# Reading an antibody interface, side chain by side chain

The starting design was an antibody Fv of 232 residues, modelled against a YCII-related domain-containing protein from Cystobacterineae. Every structure and binding outcome here came from computation, and none was measured.

Target sequence: MPSSLFFARLVPNRPDFPLSMTADEQATMRAHGEFLQGQFAAGTLVVAGPVLDPAGVFGMAVFEAESLDEVHRLLERDPARAVGRYEVASMGPSIVRPARPAGS

Starting design: VH: EVQLVQSGAEVKKPGESLKISCKGSGYTFTISGDGWVRQMPGKGLEWMGIIISLSSDIRYSPSFQGQVTISADKSITTAYLQWSSLKASDTAMYYCARLEIKDIHVLLHWGQGTLVTVSS VL: DIVMTQTPLSSPVTLGQPASISCRSSQSLKNEWLHTSLYWLQQRPGQPPRLLIYEVSNRASGVPDRFSGSGAGTDFTLKISRVEAEDVGVYYCMQLYAVPFTFGGGTKVEIK

Here is the predicted structure of the unmutated complex.
């Protein structure tokens, strides 16, 4: 099966999470960042970052995978599940900018 | 521009209750929280706790847990700090401090302070 | 709790001369956004605290460029390149990395 893109939203347990993190929650989010960096290096993560919605911050990520089930299985390993929940959906056809050359 | 205006100075006796306020203006649509800071006479700054505007989650510093109540009325952009029974050792200047996420940065704004004097 | 240690406790300075204030955190303050949540405040005599520097090195609005912040790891520095009479007051570092938020003990800058 050809690979497709999947949108993942990480919704924190509370919308103002970044302003009220404990040290343990910060450590969890650091481990989450390491998880995402590993997926980026493996080629499964396309892009990830925080979305600063006035209604509450959430994390977003786009994964390349062969199925939605594969993405769900992948995300079972994300430490951020301790502080939030994932909502995942298939993406339709996407427009993606080519990578910028190194050193620009 | 965020502005924080606190209620006026208070002179109280031990055992009395008190509720002081911090009203924000210059209205923002950003993610924010309202914190309280104590400065005892001649001393440094101590973080007391914060209330998060969207979730109403409250995080107290351990030494203030159970000693004060932090609350907010979001409809009038006002945070409160409350004592059920004041002690002489509560004599201090109390500042509100608003945290806000602006773009990708956390910024901090300060109220003018409320002097609370508790004496017999 | 994250301990913030400031030195010196007092910094008497001749007008026009530089001042340097150190702050050390008991752990890294680098968050998941790769920002370091270290802040500098100024409290002039009889006034509330005022934000000077946010996230290590960014000057807050209206803060003169004679104020600069720097740091790496757990060691941070506030510098005033040429102290003016209006710079008298107490300077605090604080962390906004994790609750409970904590302050350094303060450094009094005064003209000798």
């Amino acid at each position: 099966m050809p690979s497709s893109l999947f949108f993942a939203r990480l919704v924190p347990n509370r919308p103002d999470f970044p302003l009220s993190m404990t040290a343990d929650e910060q450590a969890t989010m650091r481990a989450h960042g390491e998880f995402l960096q590993g997926q980026f290096a493996a080629g499964t993560l396309v892009v990830a970052g925080p979305v600063l919605d006035p209604a509450g911050v959430f994390g977003m990520a786009v994964f390349e995978a062969e199925s939605l089930d594969e993405v769900h299985r992948l995300l079972e390993r994300d430490p951020a599940r301790a502080v939030g929940r994932y909502e995942v959906a298939s993406m339709g056809p996407s427009i993606v900018r080519p990578a910028r050359p190194a050193g620009s | 521009e965020v502005q924080l205006v606190q209620s006026g100075a208070e002179v109280k006796k031990p055992g009395e209750s008190l509720k002081i306020s911090c009203k924000g203006s210059g209205y923002t649509f950003t993610i924010s929280g309202d914190g309280w800071v104590r400065q005892m006479p001649g001393k440094g700054l101590e973080w007391m706790g914060i209330i998060i505007s969207l979730s109403s989650d409250i995080r107290y510093s351990p030494s203030f847990q159970g000693q004060v109540t932090i609350s907010a009325d979001k409809s009038i952009t006002t945070a409160y700090l409350q004592w059920s029974s004041l002690k002489a050792s509560d004599t201090a200047m109390y500042y509100c401090a608003r945290l806000e996420i602006k773009d990708i940065h956390v910024l901090l704004h300060w109220g003018q302070g409320t002097l609370v004097t508790v004496s017999s | 709790d994250i301990v913030m240690t400031q030195t010196p406790l007092s910094s008497p300075v001749t007008l026009g001369q530089p001042a340097s204030i150190s702050c050390r955190s008991s752990q890294s303050l680098k968050n998941e956004w790769l920002h370091t949540s270290l802040y500098w405040l100024q409290q002039r005599p009889g006034q509330p605290p005022r934000l000077l520097i946010y996230e290590v090195s960014n000057r807050a609005s209206g803060v003169p460029d004679r104020f600069s912040g720097s740091g790496a790891g757990t060691d941070f520095t506030l510098k005033i390149s040429r102290v003016e009479a209006e710079d008298v007051g107490v300077y605090y570092c604080m962390q906004l990395y994790a609750v409970p938020f904590t302050f350094g003990g303060g450094t009094k800058v005064e003209i000798k």

Numbering is sequential along each chain, with no antibody scheme applied. Binder residues carry a VH or VL label, and unlabelled residues belong to the target.

VH gathered Ile52, Leu99, Ile101 and Val106 around the target's Leu19, while the backbone of its CDR-H2 loop hydrogen-bonded to Asp16. It also leaned on the target loop running from Leu52 to Val57. VL lay along the helix bearing Gln26, Met29 and Arg30, and VL Val99 made a backbone-to-backbone hydrogen bond with Met21. This design was the first incumbent, the best so far against which each candidate was compared.

## 1. VH Asp57Glu

In predicted binding, VH Asp57Glu was neither a gain nor a loss. The aspartate had only grazed the target's Arg14, whereas glutamate, one methylene longer, lay against it and formed a salt bridge. Exposed charges give up favourable contact with water when they pair, which may have cancelled the benefit. The aspartate stayed.

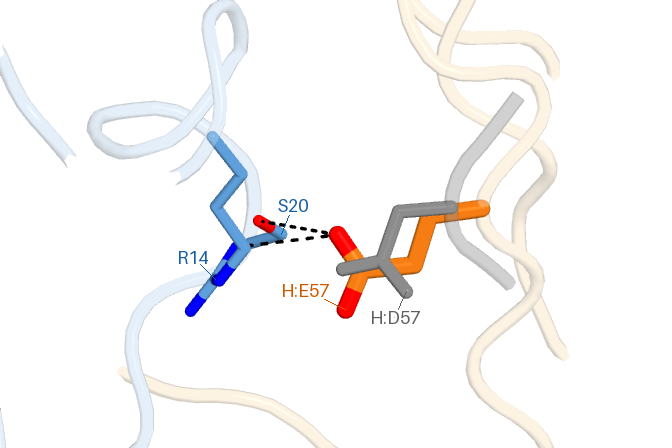
VH Asp57Glu beside Arg14 and Ser20, with the old side chain in gray, the new one in orange and target residues in blue. Only one of the repeated predictions is pictured each time, with dashes for its possible hydrogen bonds; the text goes by what most predictions agree on, which may be fewer bonds.

## 2. VH Val106Thr

VH Val106Thr was modelled as an affinity-neutral change. Valine in CDR-H3 had rested against Leu19, and threonine, similar in shape but with a hydroxyl replacing a methyl, hardly reached it. That hydrophobic contact seemed dispensable, and the incumbent was unchanged.

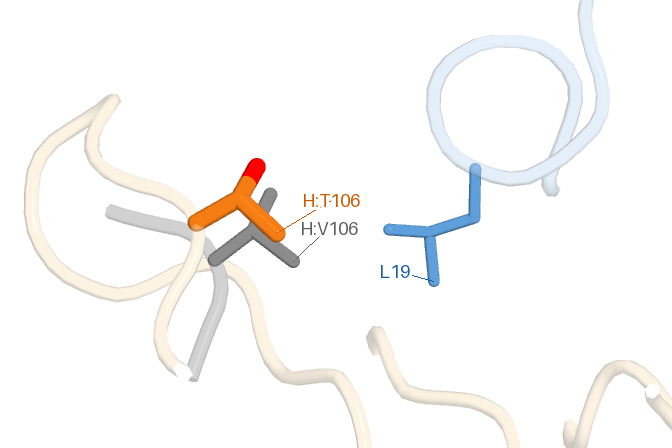
VH Val106Thr beside the target's Leu19.

## 3. VH Ile31His/VL Val99Tyr

Introducing VH Ile31His/VL Val99Tyr brought a decline in predicted binding. The histidine exchanged isoleucine's packing against Pro54 and Val57 for contact with Asp16 and Gly56, hydrogen-bonding to Asp16 and the Asp53 backbone. The tyrosine kept the backbone bond to Met21 but lost valine's fit against Ser20 and Thr22. New polar contacts apparently did not repay the lost packing, though either substitution could have been responsible. Both were dropped.

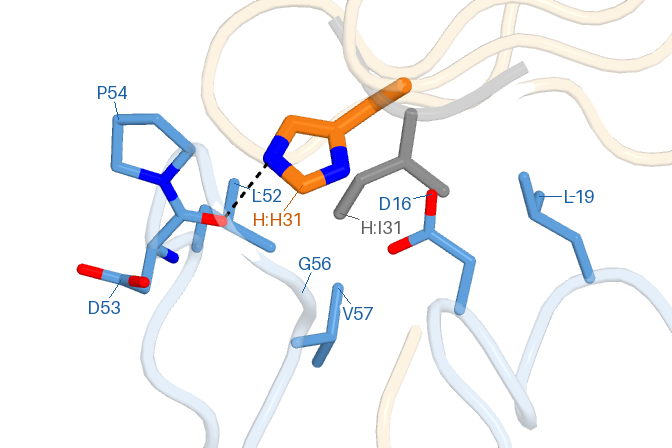
VH Ile31His among target residues including Asp16, Asp53, Pro54, Gly56 and Val57.

## 4. VH Ile52Val/Val106Thr

Carrying VH Ile52Val/Val106Thr, the modelled complex appeared more stable than the incumbent. The smaller valine held on to Asp16 and Leu19 but released Ser20, and the threonine again only skimmed Leu19. Nearby, VH Asp57 gained a hydrogen bond to Ser20, and VH Ile31 settled against Leu19.

Since the threonine alone had been neutral, the gain probably came from VH Ile52Val or from the pairing. Trimming the isoleucine may have given a neighbour access to Ser20. This candidate became the incumbent.

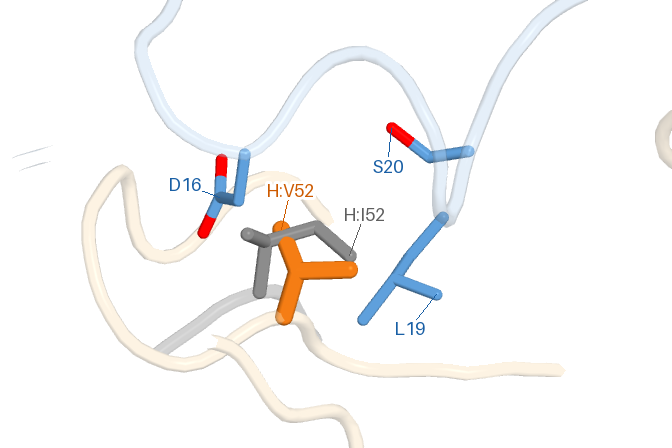
VH Ile52Val with the target's Asp16, Leu19 and Ser20.

## 5. VH Ile31Gly/VL Val99Ala

The prediction for VH Ile31Gly/VL Val99Ala was a far worse binder. In the incumbent, VH Ile31 touched Asp16, Leu19, Gly56 and Val57, while glycine managed only a faint contact with Leu19. Alanine preserved the backbone bond to Met21 but gave up Ser20 and Thr22. Removing branched side chains probably left gaps at both sites, and glycine may also have loosened CDR-H1. Neither was kept.

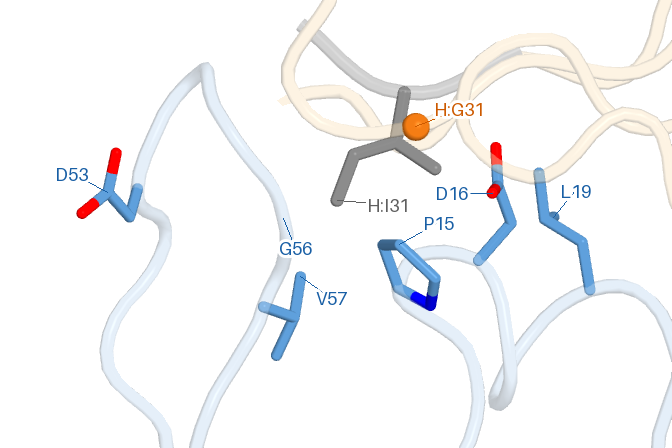
VH Ile31Gly with target residues including Asp16, Leu19, Gly56 and Val57.

## 6. VH Asp57Asn/Ile104Val

After VH Asp57Asn/Ile104Val, the binder showed a loss in computed affinity. By now VH Asp57 had a salt bridge to Arg14 as well as its hydrogen bond to Ser20, and uncharged asparagine kept neither. At VH position 104, isoleucine and valine were equally marginal against Leu52. The missing charge was therefore the likelier cause, although it was not tested alone. The incumbent stood.

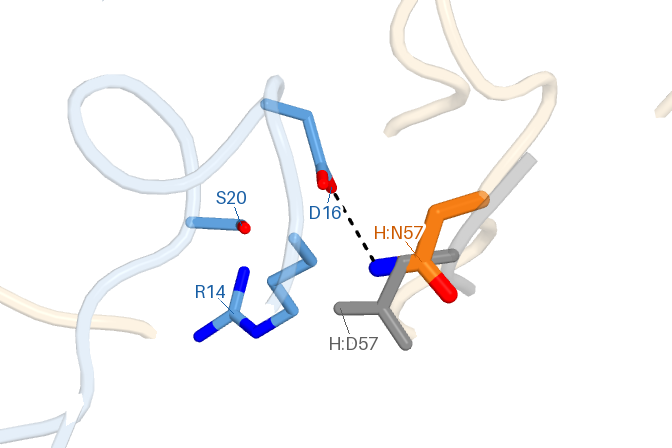
VH Asp57Asn near the target's Arg14, Asp16 and Ser20.

## 7. VH Ser56Asp

As far as predicted binding went, VH Ser56Asp was level with the incumbent. Neither side chain made a lasting contact with the target, so even within a closely engaged loop, the new charge apparently had nothing to act on. The serine remained.

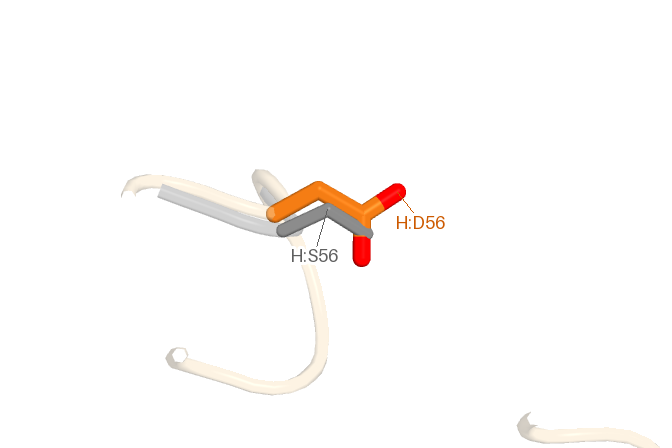
VH Ser56Asp, with no target residue near enough to be drawn.

## 8. VL Glu32Phe

VL Glu32Phe was predicted to enhance affinity. Glutamate had lain against Met29, and the phenylalanine kept that contact while extending along the helix to His32, Gly33 and Leu36. VL Trp33 gained Met29 and let go of Leu52, and VH Ile31 lost Val57.

A glycine leaves an open patch on a helix, here with hydrophobic residues a turn away on either side. A flat, nonpolar ring plausibly suited that surface better than a carboxylate. The substitution was carried forward.

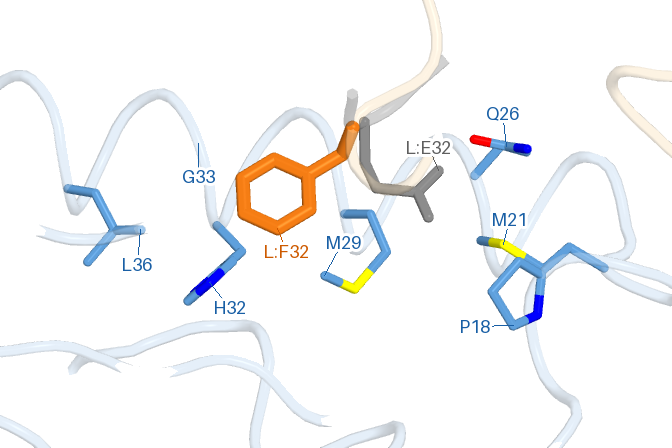
VL Glu32Phe with target residues including Met29, His32, Gly33 and Leu36.

## 9. VH Ile104Arg/VL Phe101Tyr

With VH Ile104Arg/VL Phe101Tyr came an improvement in modelled binding. Arginine rested against Leu52, which isoleucine had scarcely reached. In VL, phenylalanine had only brushed Leu19, whereas tyrosine hydrogen-bonded to its backbone.

Arginine's long stem can serve as a packing surface, and tyrosine adds a hydroxyl while preserving the ring. Either or both could have supplied the gain, and both entered the new incumbent.

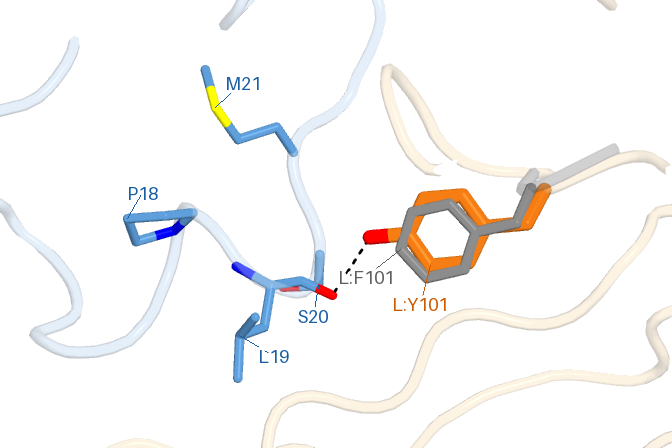
VL Phe101Tyr beside the target's Pro18, Leu19, Ser20 and Met21.

## 10. VH Ile101Ala/VL Tyr97Trp

The modelled complex bearing VH Ile101Ala/VL Tyr97Trp looked less stable than the incumbent. The isoleucine had bridged Leu19 and Leu52, and alanine made no consistent contact. Tryptophan retained tyrosine's packing and backbone bond with Gln26 and added Ala23, but lost the hydrogen bond to Arg30. Each substitution removed something potentially useful, so the cost could not be assigned to just one. The pair was set aside.

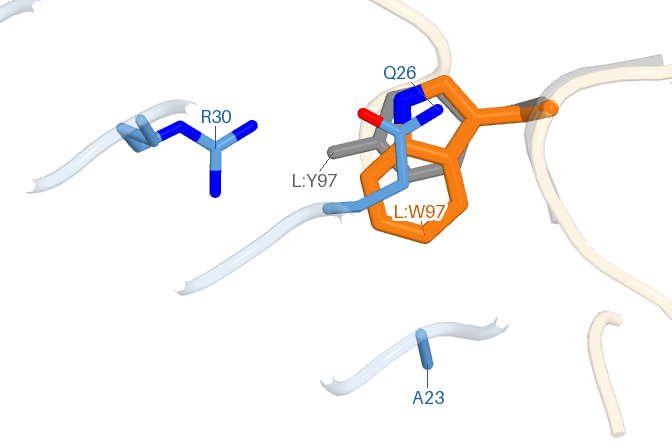
VL Tyr97Trp with the target's Ala23, Gln26 and Arg30.

## 11. VL Tyr97Thr

VL Tyr97Thr came out of the prediction as probably a worse binder. Threonine still touched Gln26, but the backbone bond to that residue and the hydrogen bond to Arg30 were gone. The effect spread into CDR-L1, where VL Asn31 lost its bond to Gln26 and VL Trp33 lost its bond to the Met29 backbone. This suggested that the tyrosine both engaged the helix and supported the neighbouring loop. It was retained.

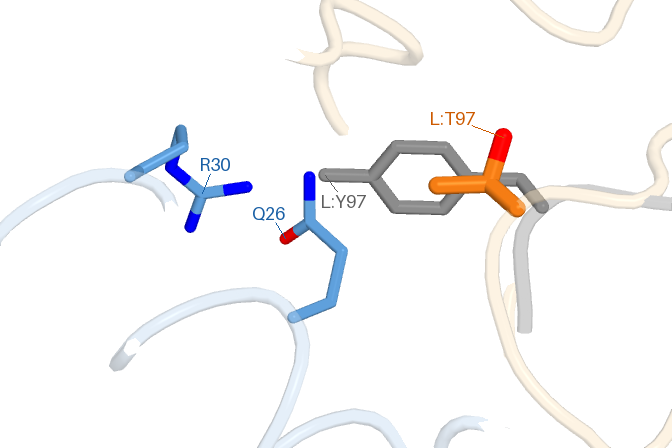
VL Tyr97Thr beside the target's Gln26 and Arg30.

## 12. VH Phe29Asn/VL Val99Thr

After VH Phe29Asn/VL Val99Thr, expected affinity was on a par with the incumbent's. Asparagine met Pro54 as phenylalanine had. Threonine lost Thr22 but kept Ser20 and the backbone pairing with Met21, adding another hydrogen bond to that backbone. Unlike the tyrosine and alanine tried earlier, it shared valine's small, branched shape, which may explain the tolerance. Neither substitution was adopted.

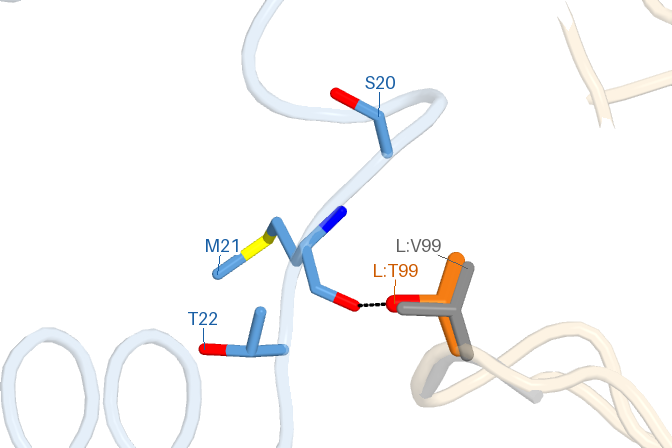
VL Val99Thr with the target's Ser20, Met21 and Thr22.

## 13. VH Ser32Gly/VL Phe32Leu

In terms of computed binding, VH Ser32Gly/VL Phe32Leu was a step backward. Glycine, like serine, hardly engaged Asp16 or Leu19. The phenylalanine, which in this incumbent lay over Gly33 and Gln37, gave way to a leucine on Met29 and Gly33. The CDR-L1 hydrogen bonds to Gln26 and Met29 disappeared, as did the one from VH Asp57 to Ser20.

Hydrophobicity alone may not have replaced the ring's shape, although extra flexibility from glycine could also have contributed. The incumbent held.

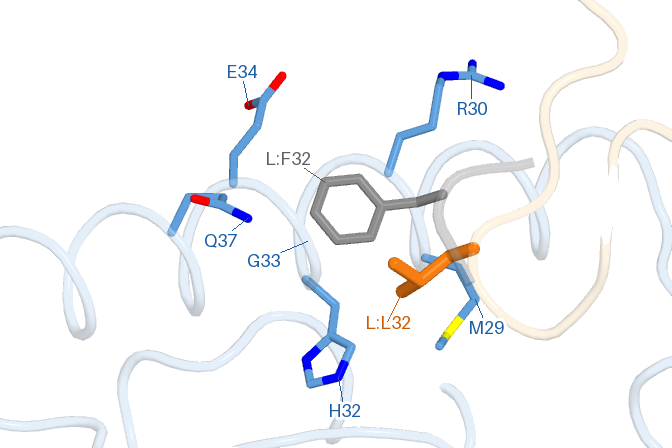
VL Phe32Leu with target residues including Met29, Gly33 and Gln37.

## 14. VH Ile101Tyr

VH Ile101Tyr was predicted to reduce affinity sharply. Tyrosine kept Leu19 and reached Pro18 and Val57, but abandoned Leu52. Packing was also lost between VH Ile31 and Pro54, VH Val52 and Leu19, and VH Asp57 and Arg14. Despite some new contacts elsewhere, the ring seemed too bulky to fit without displacing its neighbours. The isoleucine stayed.

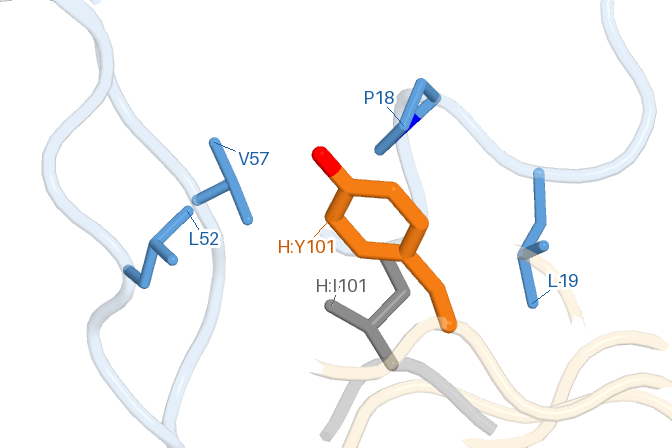
VH Ile101Tyr among the target's Pro18, Leu19, Leu52 and Val57.

## 15. VH Ser32Lys/VL Phe32Tyr

Putting in VH Ser32Lys/VL Phe32Tyr weakened predicted binding. Lysine, like serine, remained at the fringe of Leu19. Tyrosine left the phenylalanine's site on Gly33 and Gln37 for Met21, Met29 and Arg30, with a backbone hydrogen bond to Gln26. VL Asn31 and VL Trp33 again lost their hydrogen bonds to the helix. The added hydroxyl may have favoured a different loop arrangement, but a cost from lysine could not be excluded. Both were discarded.

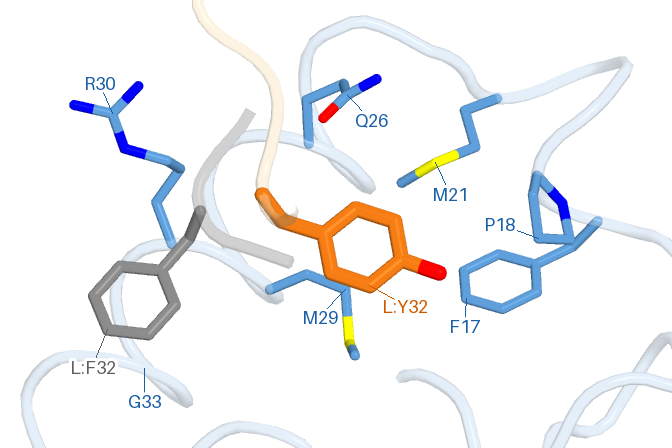
VL Phe32Tyr with target residues including Met21, Gln26, Met29, Arg30 and Gly33.

## 16. VH Ser32Arg

With VH Ser32Arg, the modelled complex appeared as stable as the incumbent. Serine had made only glancing contact with Asp16 and Leu19, and arginine merely grazed Leu19. The position seemed to accept a long, charged side chain without using it, so the incumbent was kept.

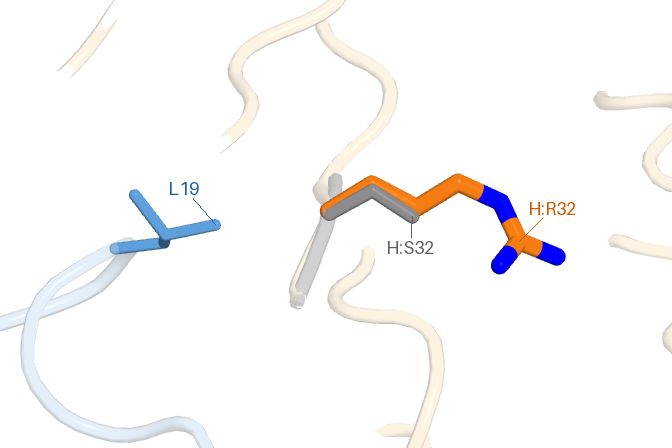
VH Ser32Arg near the target's Leu19.

## The final design

The best design overall was candidate 9, which combined VH Ile52Val/Ile104Arg/Val106Thr with VL Glu32Phe/Phe101Tyr. It was predicted to bind far better than the starting design, and its interface was modelled with confidence.

Final sequence: VH: EVQLVQSGAEVKKPGESLKISCKGSGYTFTISGDGWVRQMPGKGLEWMGIIVSLSSDIRYSPSFQGQVTISADKSITTAYLQWSSLKASDTAMYYCARLEIKDRHTLLHWGQGTLVTVSS VL: DIVMTQTPLSSPVTLGQPASISCRSSQSLKNFWLHTSLYWLQQRPGQPPRLLIYEVSNRASGVPDRFSGSGAGTDFTLKISRVEAEDVGVYYCMQLYAVPYTFGGGTKVEIK

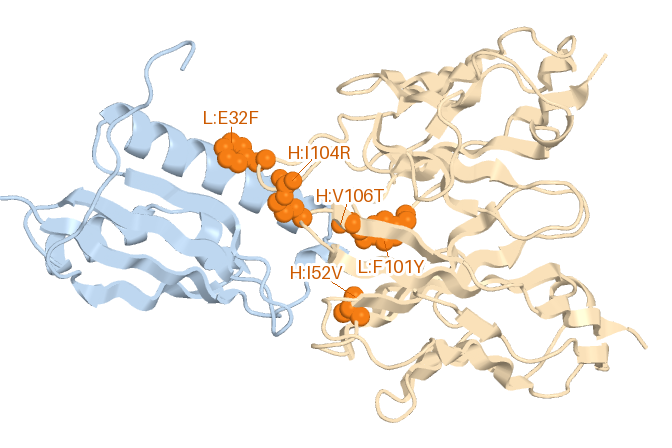
The whole final complex, with the target in pale blue, the binder in pale orange and side chains that differ from the start as orange spheres.

## What this target wants from a binder

The predictions favoured compact aliphatic side chains around Leu19 and the Leu52 loop: VH Ile31, VH Val52, VH Leu99 and especially VH Ile101. Beside them, the CDR-H2 backbone held Asp16, and an acidic residue at VH position 57 suited Arg14. VH Arg104 against Leu52 and VL Tyr101 bonded to the Leu19 backbone were favoured as a pair.

Along the helix, the models preferred aromatics, with VL Phe32 over Gly33, VL Trp33 beside it, and VL Tyr97 engaging Gln26 and Arg30. A small, branched residue, valine or threonine, suited VL position 99 next to the Met21 backbone.

The clearest things to avoid were a bulky ring at VH position 101 and shrinking VL Tyr97, each of which lowered predicted affinity alone. Paired substitutions also cautioned against stripping back VH Ile31, VH Ile101 or VL Val99, neutralising VH Asp57, or replacing VL Phe32 with leucine or tyrosine. Extra charge at the margins, at VH positions 32 and 56, brought no predicted gain.